Design review of a minibinder against a Microbacteriaceae cupin domain protein

The starting design is a 78-residue minibinder that lays its first strand and a long helix against an (S)-ureidoglycine aminohydrolase cupin domain-containing protein from Microbacteriaceae. All structures and binding effects here are computed rather than measured, and may be mistaken.

Target sequence: MSELLPAGTNAAVRATETGIELEAVPTADVVAGDPRQGIAELGTIGDCEAGIWELREGTTTDTEVDELFVVLSGGATIELLDGPGVEAGTVFEVAAGDVMRLVAGTRTKWTVPDHIRKVYLSEQ

Starting binder: QTIEVFYEILLEGGRVTVIFYFYDENGGLLLVFIVEVELDDEGDDDEDAVKVARVVKRAKWRAWLFAREYLREREENQ

A model of the two together, with the target as the first chain:
Amino acid sequence: MSELLPAGTNAAVRATETGIELEAVPTADVVAGDPRQGIAELGTIGDCEAGIWELREGTTTDTEVDELFVVLSGGATIELLDGPGVEAGTVFEVAAGDVMRLVAGTRTKWTVPDHIRKVYLSEQ
Amino acid sequence: QTIEVFYEILLEGGRVTVIFYFYDENGGLLLVFIVEVELDDEGDDDEDAVKVARVVKRAKWRAWLFAREYLREREENQ
């Protein structure tokens, strides 16, 4: 998979319109529905990796890595289930324009009513 | 075609192994994909659980990318 904005280049992409091929979320990570997800790799800055991610309608769980993301379109309800310093049951609702930090080791549940597309920067 | 994906994680000392199983809709095994990564033991303060989570998350994307190419090639050869 090619990086769209490789290190050492001056370039731009329209992240809201970048084509992303979607595939099934692994069955163990699905709580409800038939969610589909995918990424487009942007590139690296320092020890961080950037990309564009999309998740379609459904409910999934994940174990997070250190990440900052901005929502480009759609939205999700993100429940914190477990993790270092986590108060279980804490809920965030995110939509286009919102920025959120995810702390490594956090278990999350994402409920997506239609889709969510985000740009993220995450630690390798 | 509907593909179901399962995985298991094996931890042995400083090595994380993630094994992915791809099944067709009839329960037929299409592909087994394995990722093995040695954990970085630099002096950072990350717990092993955090390091494992990082490895597993990246492995899921690598497995998905490989399976997509594998399945595309199957369809083209029919």

On the binder's strand, Val5 pairs backbones with target Thr27, and Tyr7 lies against target Pro26, Ala28 and Asp29. On its helix, Trp61 rests on target Gln37, Gly38, Ile39 and Trp53, while binder Lys57, Arg58, Lys60 and Arg68 meet acidic side chains. Each trial edits the best binder so far, called the template.

In trial 1, p.Lys60Arg with p.Arg68Gln seems to hurt predicted binding badly. In the template, Lys60 forms salt bridges with target Asp29 and Asp62, and binder Arg68 with target Glu21. The variant cannot be placed reliably, so disruption of these pairs is only a plausible explanation.

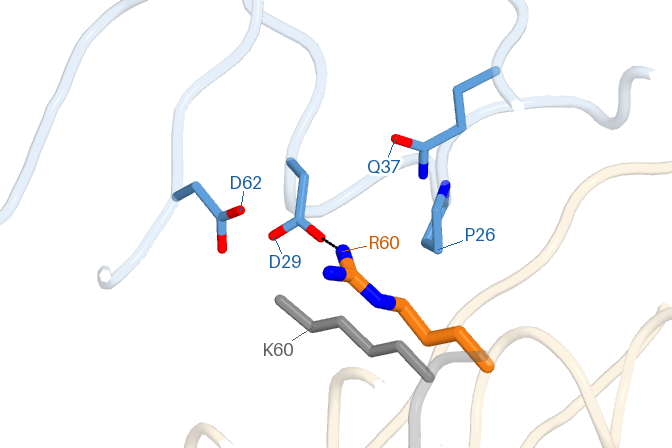
Binder edit p.Lys60Arg, with the old side chain gray, the new one orange, and target Pro26, Asp29, Gln37 and Asp62 blue. Only one of the repeated predictions is pictured each time, with dashes for its possible hydrogen bonds; the text goes by what most predictions agree on, which may be fewer bonds.

With p.Arg54Tyr and p.Arg58Leu in trial 2, the modelled complex seems more loosely bound. Binder Arg54 normally touches target Val65 and Gln124, and binder Arg58 pairs with target Glu49. Removing positive charge near an acidic surface may be costly, but there is no dependable pose to inspect.

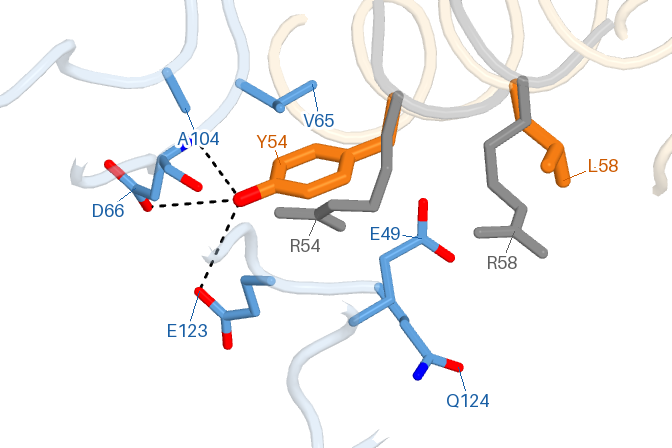
Edits p.Arg54Tyr and p.Arg58Leu with target Glu49, Val65, Asp66, Glu123 and Gln124.

Trial 3 puts p.Thr2Arg and p.Leu65Phe on the binder: predicted binding is up against the template, and both are kept. Binder Thr2 has no lasting contact, whereas arginine reaches target Asp34, despite the like charge of target Arg36 nearby. Binder Phe65 loses the leucine's contact with target Met1. The new salt bridge may explain the gain, though it is not tested alone.

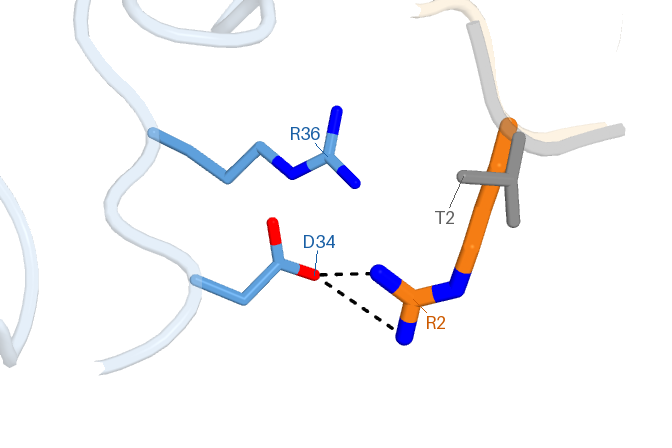
Edit p.Thr2Arg with target Asp34 and Arg36.

In trial 4, p.Phe6Ile and p.Arg72Ile are predicted to make the design bind worse. Binder Phe6 rests on target Thr27, and binder Arg72 pairs with target Glu21 in this template. Neither isoleucine maintains a contact, so either loss could matter.

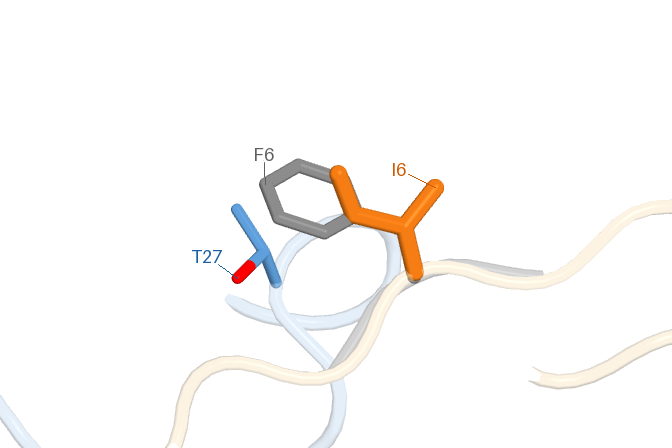
Edit p.Phe6Ile with target Thr27.

In trial 5, p.Phe6Glu with p.Leu71Arg seems to help predicted binding, and both enter the template. Binder Glu6 still lies against target Thr27, so that contact needs no ring. Binder Arg71 bridges to target Glu21 and Glu23, which the leucine leaves unengaged, a likely benefit of a long, positive side chain. Binder Trp64 also gains a hydrogen bond to the backbone of target Gln37, and binder Phe65 meets target Glu41.

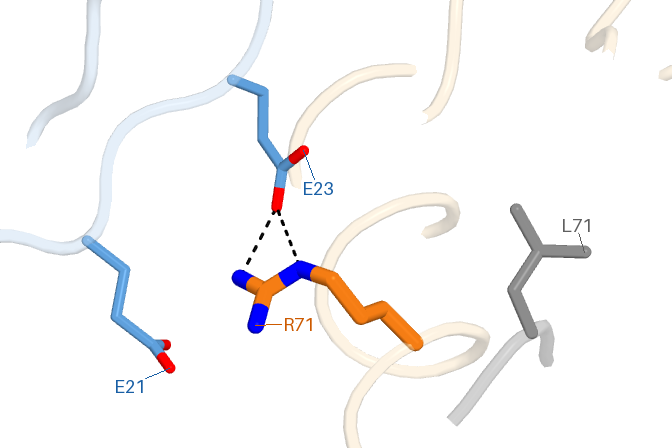
Edit p.Leu71Arg with target Glu21 and Glu23.

With p.Lys57Tyr and p.Arg68Asp in trial 6, the modelled complex seems far more loosely bound. The tyrosine keeps contact with target Val65 but forfeits the lysine's salt bridges to target Asp62 and Glu64. The aspartate sets negative charge beside target Glu21 and Glu23, and the bridges from binder positions 68 and 72 disappear. Lost attraction and added repulsion probably combine.

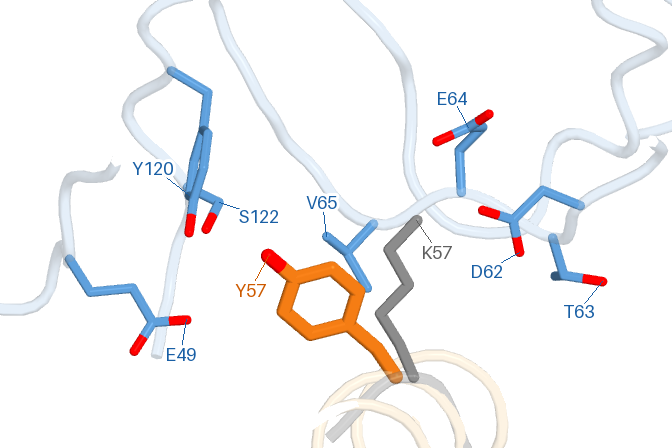
Edit p.Lys57Tyr with target Asp62, Glu64, Val65 and their neighbors.

Trial 7 brings p.Tyr7Trp and p.Arg71Glu: predicted binding is sharply down, with no trustworthy pose. Tryptophan lacks the hydroxyl of binder Tyr7, a residue that hydrogen-bonds to target Asp29. Glutamate reverses the charge facing target Glu21 and Glu23. Either could unsettle the interface.

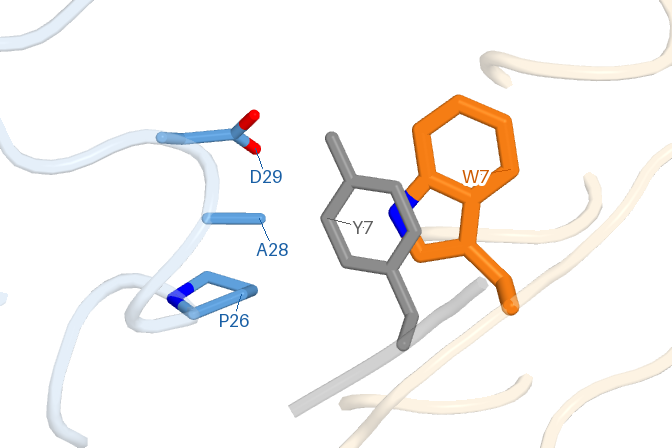
Edit p.Tyr7Trp with target Pro26, Ala28 and Asp29.

In trial 8, p.Glu4Asp and p.Arg72Asn are expected to make the design bind much as before, and the template stays. Binder position 4 only grazes the target with either acid. Binder Asn72 hydrogen-bonds to target Glu21 in place of a salt bridge, and binder Arg71 loses its own bridge to that residue. A neutral polar contact may suffice at position 72.

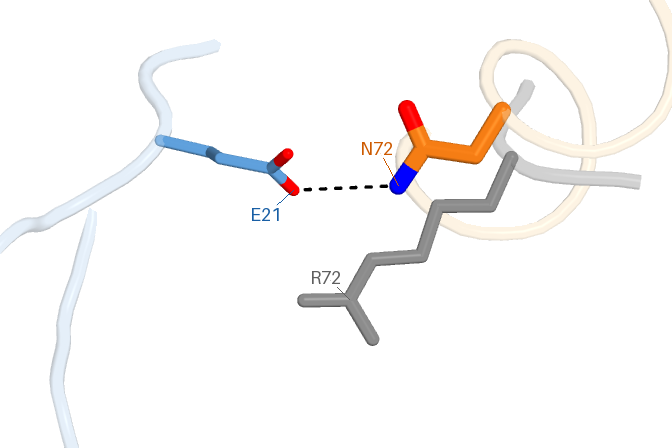
Edit p.Arg72Asn with target Glu21.

In trial 9, p.Trp64Tyr with p.Arg68Val seems to help computed binding, and both are carried forward. The tryptophan's hydrogen bond to the backbone of target Gln37 gives way to one from tyrosine to the backbone of target Glu21. The new ring keeps target Glu23 and Gly38 as neighbors and adds Glu21 and Ile39. Valine gives up a salt bridge but fits against target Glu21 and Glu23, and binder Ala67 now meets the latter. Smaller side chains may let the helix settle closer.

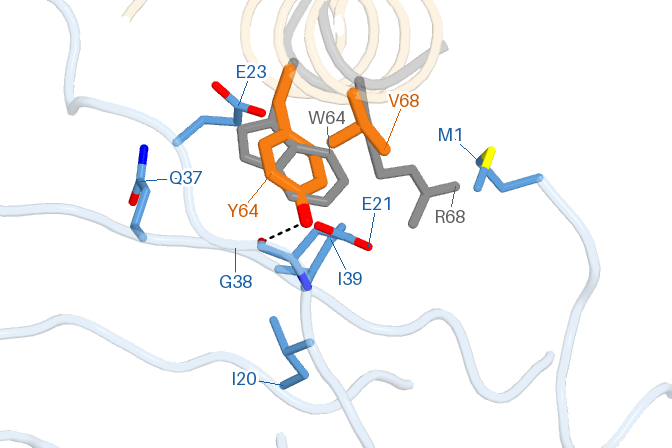
Edits p.Trp64Tyr and p.Arg68Val with target Glu21, Glu23, Gln37, Gly38 and Ile39.

With p.Tyr64Lys and p.Glu69Leu in trial 10, the predicted complex seems much more loosely bound. Binder Lys64 touches only target Gln37, abandoning the tyrosine's hydrogen bond and broad packing. Binder Trp61 also loses contact with target Gln37. Binder position 69 holds no contact before or after, so the missing ring is the likelier cause.

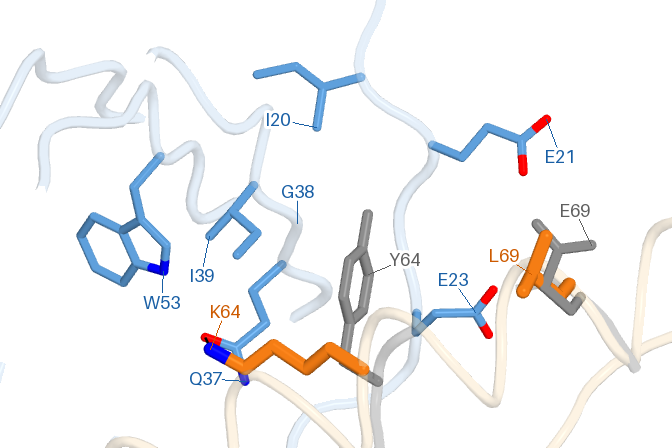
Edits p.Tyr64Lys and p.Glu69Leu with target Glu21, Glu23, Gln37, Gly38 and Ile39.

Trial 11 introduces p.Glu6Ala and p.Arg58Trp: predicted binding is about flat, and neither is kept. Alanine only brushes target Thr27, and tryptophan drops the salt bridge to target Glu49. A new bridge from binder Arg62 to target Glu41 may compensate.

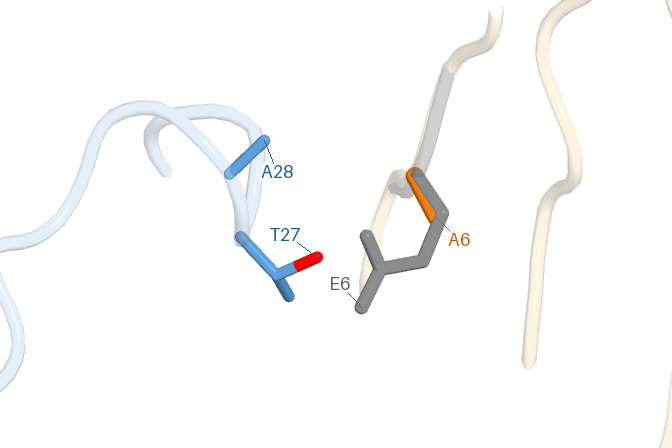
Edit p.Glu6Ala with target Thr27 and Ala28.

In trial 12, p.Gly28Arg and p.Tyr70Leu are predicted to make the design bind better, and both join the template. Neither position, one in a loop and one in the helix, consistently touches the target before or after. Binder Arg71 gains packing against target Glu23, while binder Val5 loses a hydrogen bond to target Thr27. These contacts do not explain the gain.

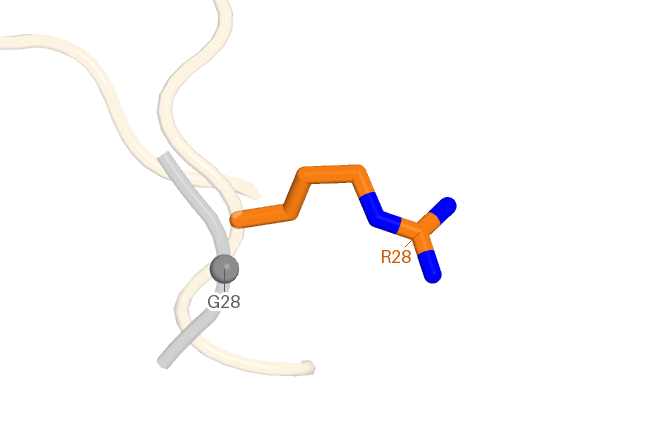
Edit p.Gly28Arg, with no target residue near enough to draw.

In trial 13, p.Val37Ala with p.Ala49Arg seems to do little to predicted binding, leaving the template unchanged. Binder position 37, on the third strand, stays out of contact. Arginine reaches farther than alanine but merely skims target Gly83 and Pro84, neither of which offers a countercharge.

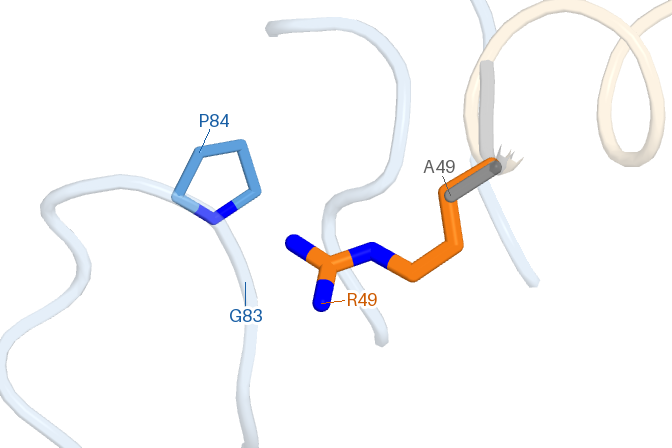
Edit p.Ala49Arg with target Gly83 and Pro84.

With p.Glu4Thr and p.Arg72Lys in trial 14, the modelled complex seems about as tightly bound, and the template stands. Binder position 4 remains peripheral, and lysine preserves the salt bridge to target Glu21. Binder Val5 slips off target Pro26 without evident net cost.

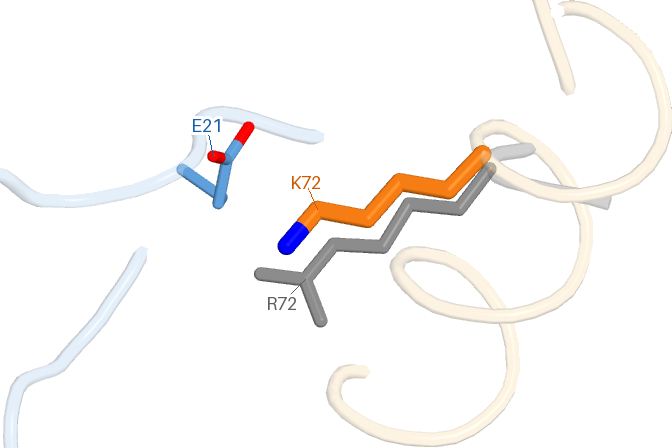
Edit p.Arg72Lys with target Glu21.

Trial 15 puts p.Ala53Val and p.Lys60His on the binder: predicted binding is far down, and the variant's placement is uncertain. Binder Ala53 sits just by target Thr63, Glu64 and Val65, where a branched side chain might crowd. Histidine, shorter than lysine and mostly neutral, probably cannot sustain the bridge to target Asp29.

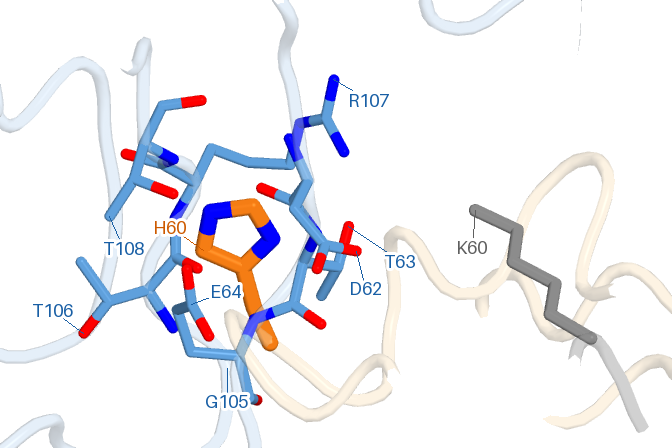
Edit p.Lys60His laid onto the template's pose, with target Asp62, Thr63, Glu64 and Gly105 through Thr108.

In trial 16, p.Glu6Asp and p.Val68Ile are expected to make the design bind about the same, and are not adopted. Aspartate stays against target Thr27 but moves its hydrogen bond to the backbone of target Ala28. Isoleucine covers target Glu21 and Glu23 as valine does. Elsewhere, small packing losses may offset a new hydrogen bond from binder Tyr64 to the backbone of target Ile39.

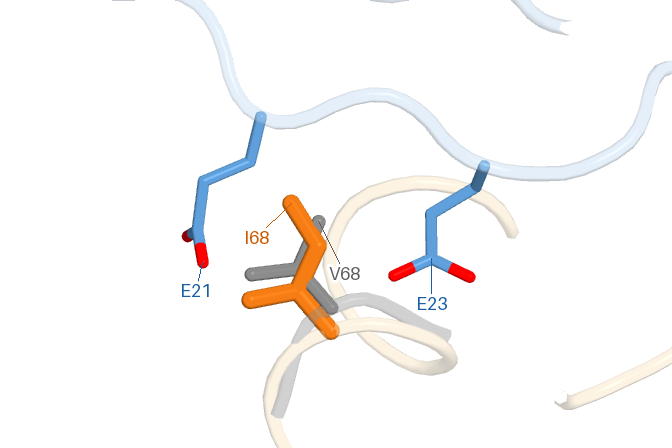
Edit p.Val68Ile with target Glu21 and Glu23.

In trial 17, p.Arg54Glu with p.Lys60Asn seems to hurt predicted binding severely. In this template, Arg54 bridges to target Asp66 and Glu123, and binder Lys60 to target Asp29. Reversing one charge and removing the other plausibly breaks these pairs, though no reliable pose emerges to confirm it.

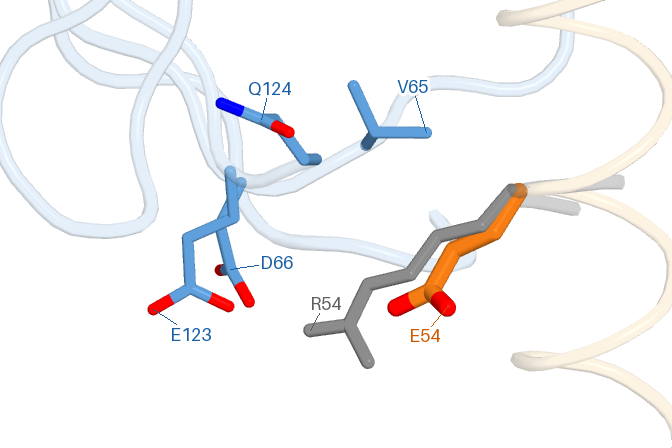
Edit p.Arg54Glu laid onto the template's pose, with target Val65, Asp66, Glu123 and Gln124.

The best design is the template from trial 12, which has a confidently modelled interface and is predicted to bind far better than the start. It carries p.Thr2Arg, p.Phe6Glu, p.Gly28Arg, p.Trp64Tyr, p.Leu65Phe, p.Arg68Val, p.Tyr70Leu and p.Leu71Arg.

Final binder: QRIEVEYEILLEGGRVTVIFYFYDENGRLLLVFIVEVELDDEGDDDEDAVKVARVVKRAKWRAYFFAVELRREREENQ

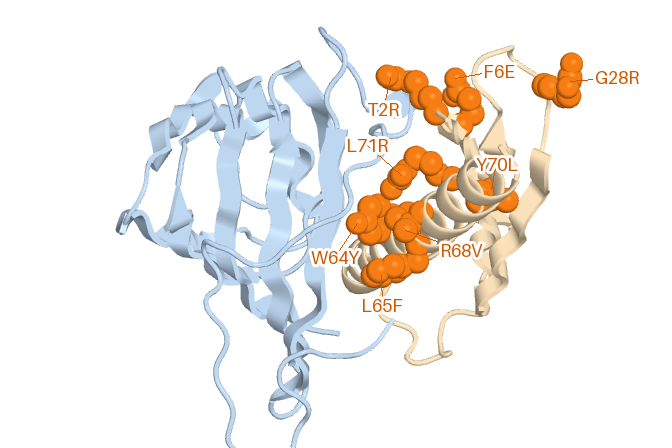
The final complex, with the target pale blue, the binder pale orange and side chains changed from the start as orange spheres.

The predictions favor a helix with an aromatic center flanked by positive charge. At the center, binder Trp61, never edited, and Tyr64 cover the surface around target Gly38 and Ile39. Binder Phe65 lies against target Met1, Ile39 and Glu41, and valine or isoleucine suits binder position 68. On the flanks, binder Arg54, Lys57, Lys60 and Arg71 meet the target's acids, as does Arg2 near the binder's amino terminus. On the strand, binder Val5 and Tyr7 hold target Pro26 through Asp29.

Binder positions 4, 6, 58 and 72 allow some variety, although isoleucines at 6 and 72 together lower predicted binding. Since every edit is tried with a partner, individual roles remain inferences. The predictions argue against acids at binder positions 54, 68 and 71, against replacing Lys57 or Lys60, and against trading the ring at position 64 for lysine.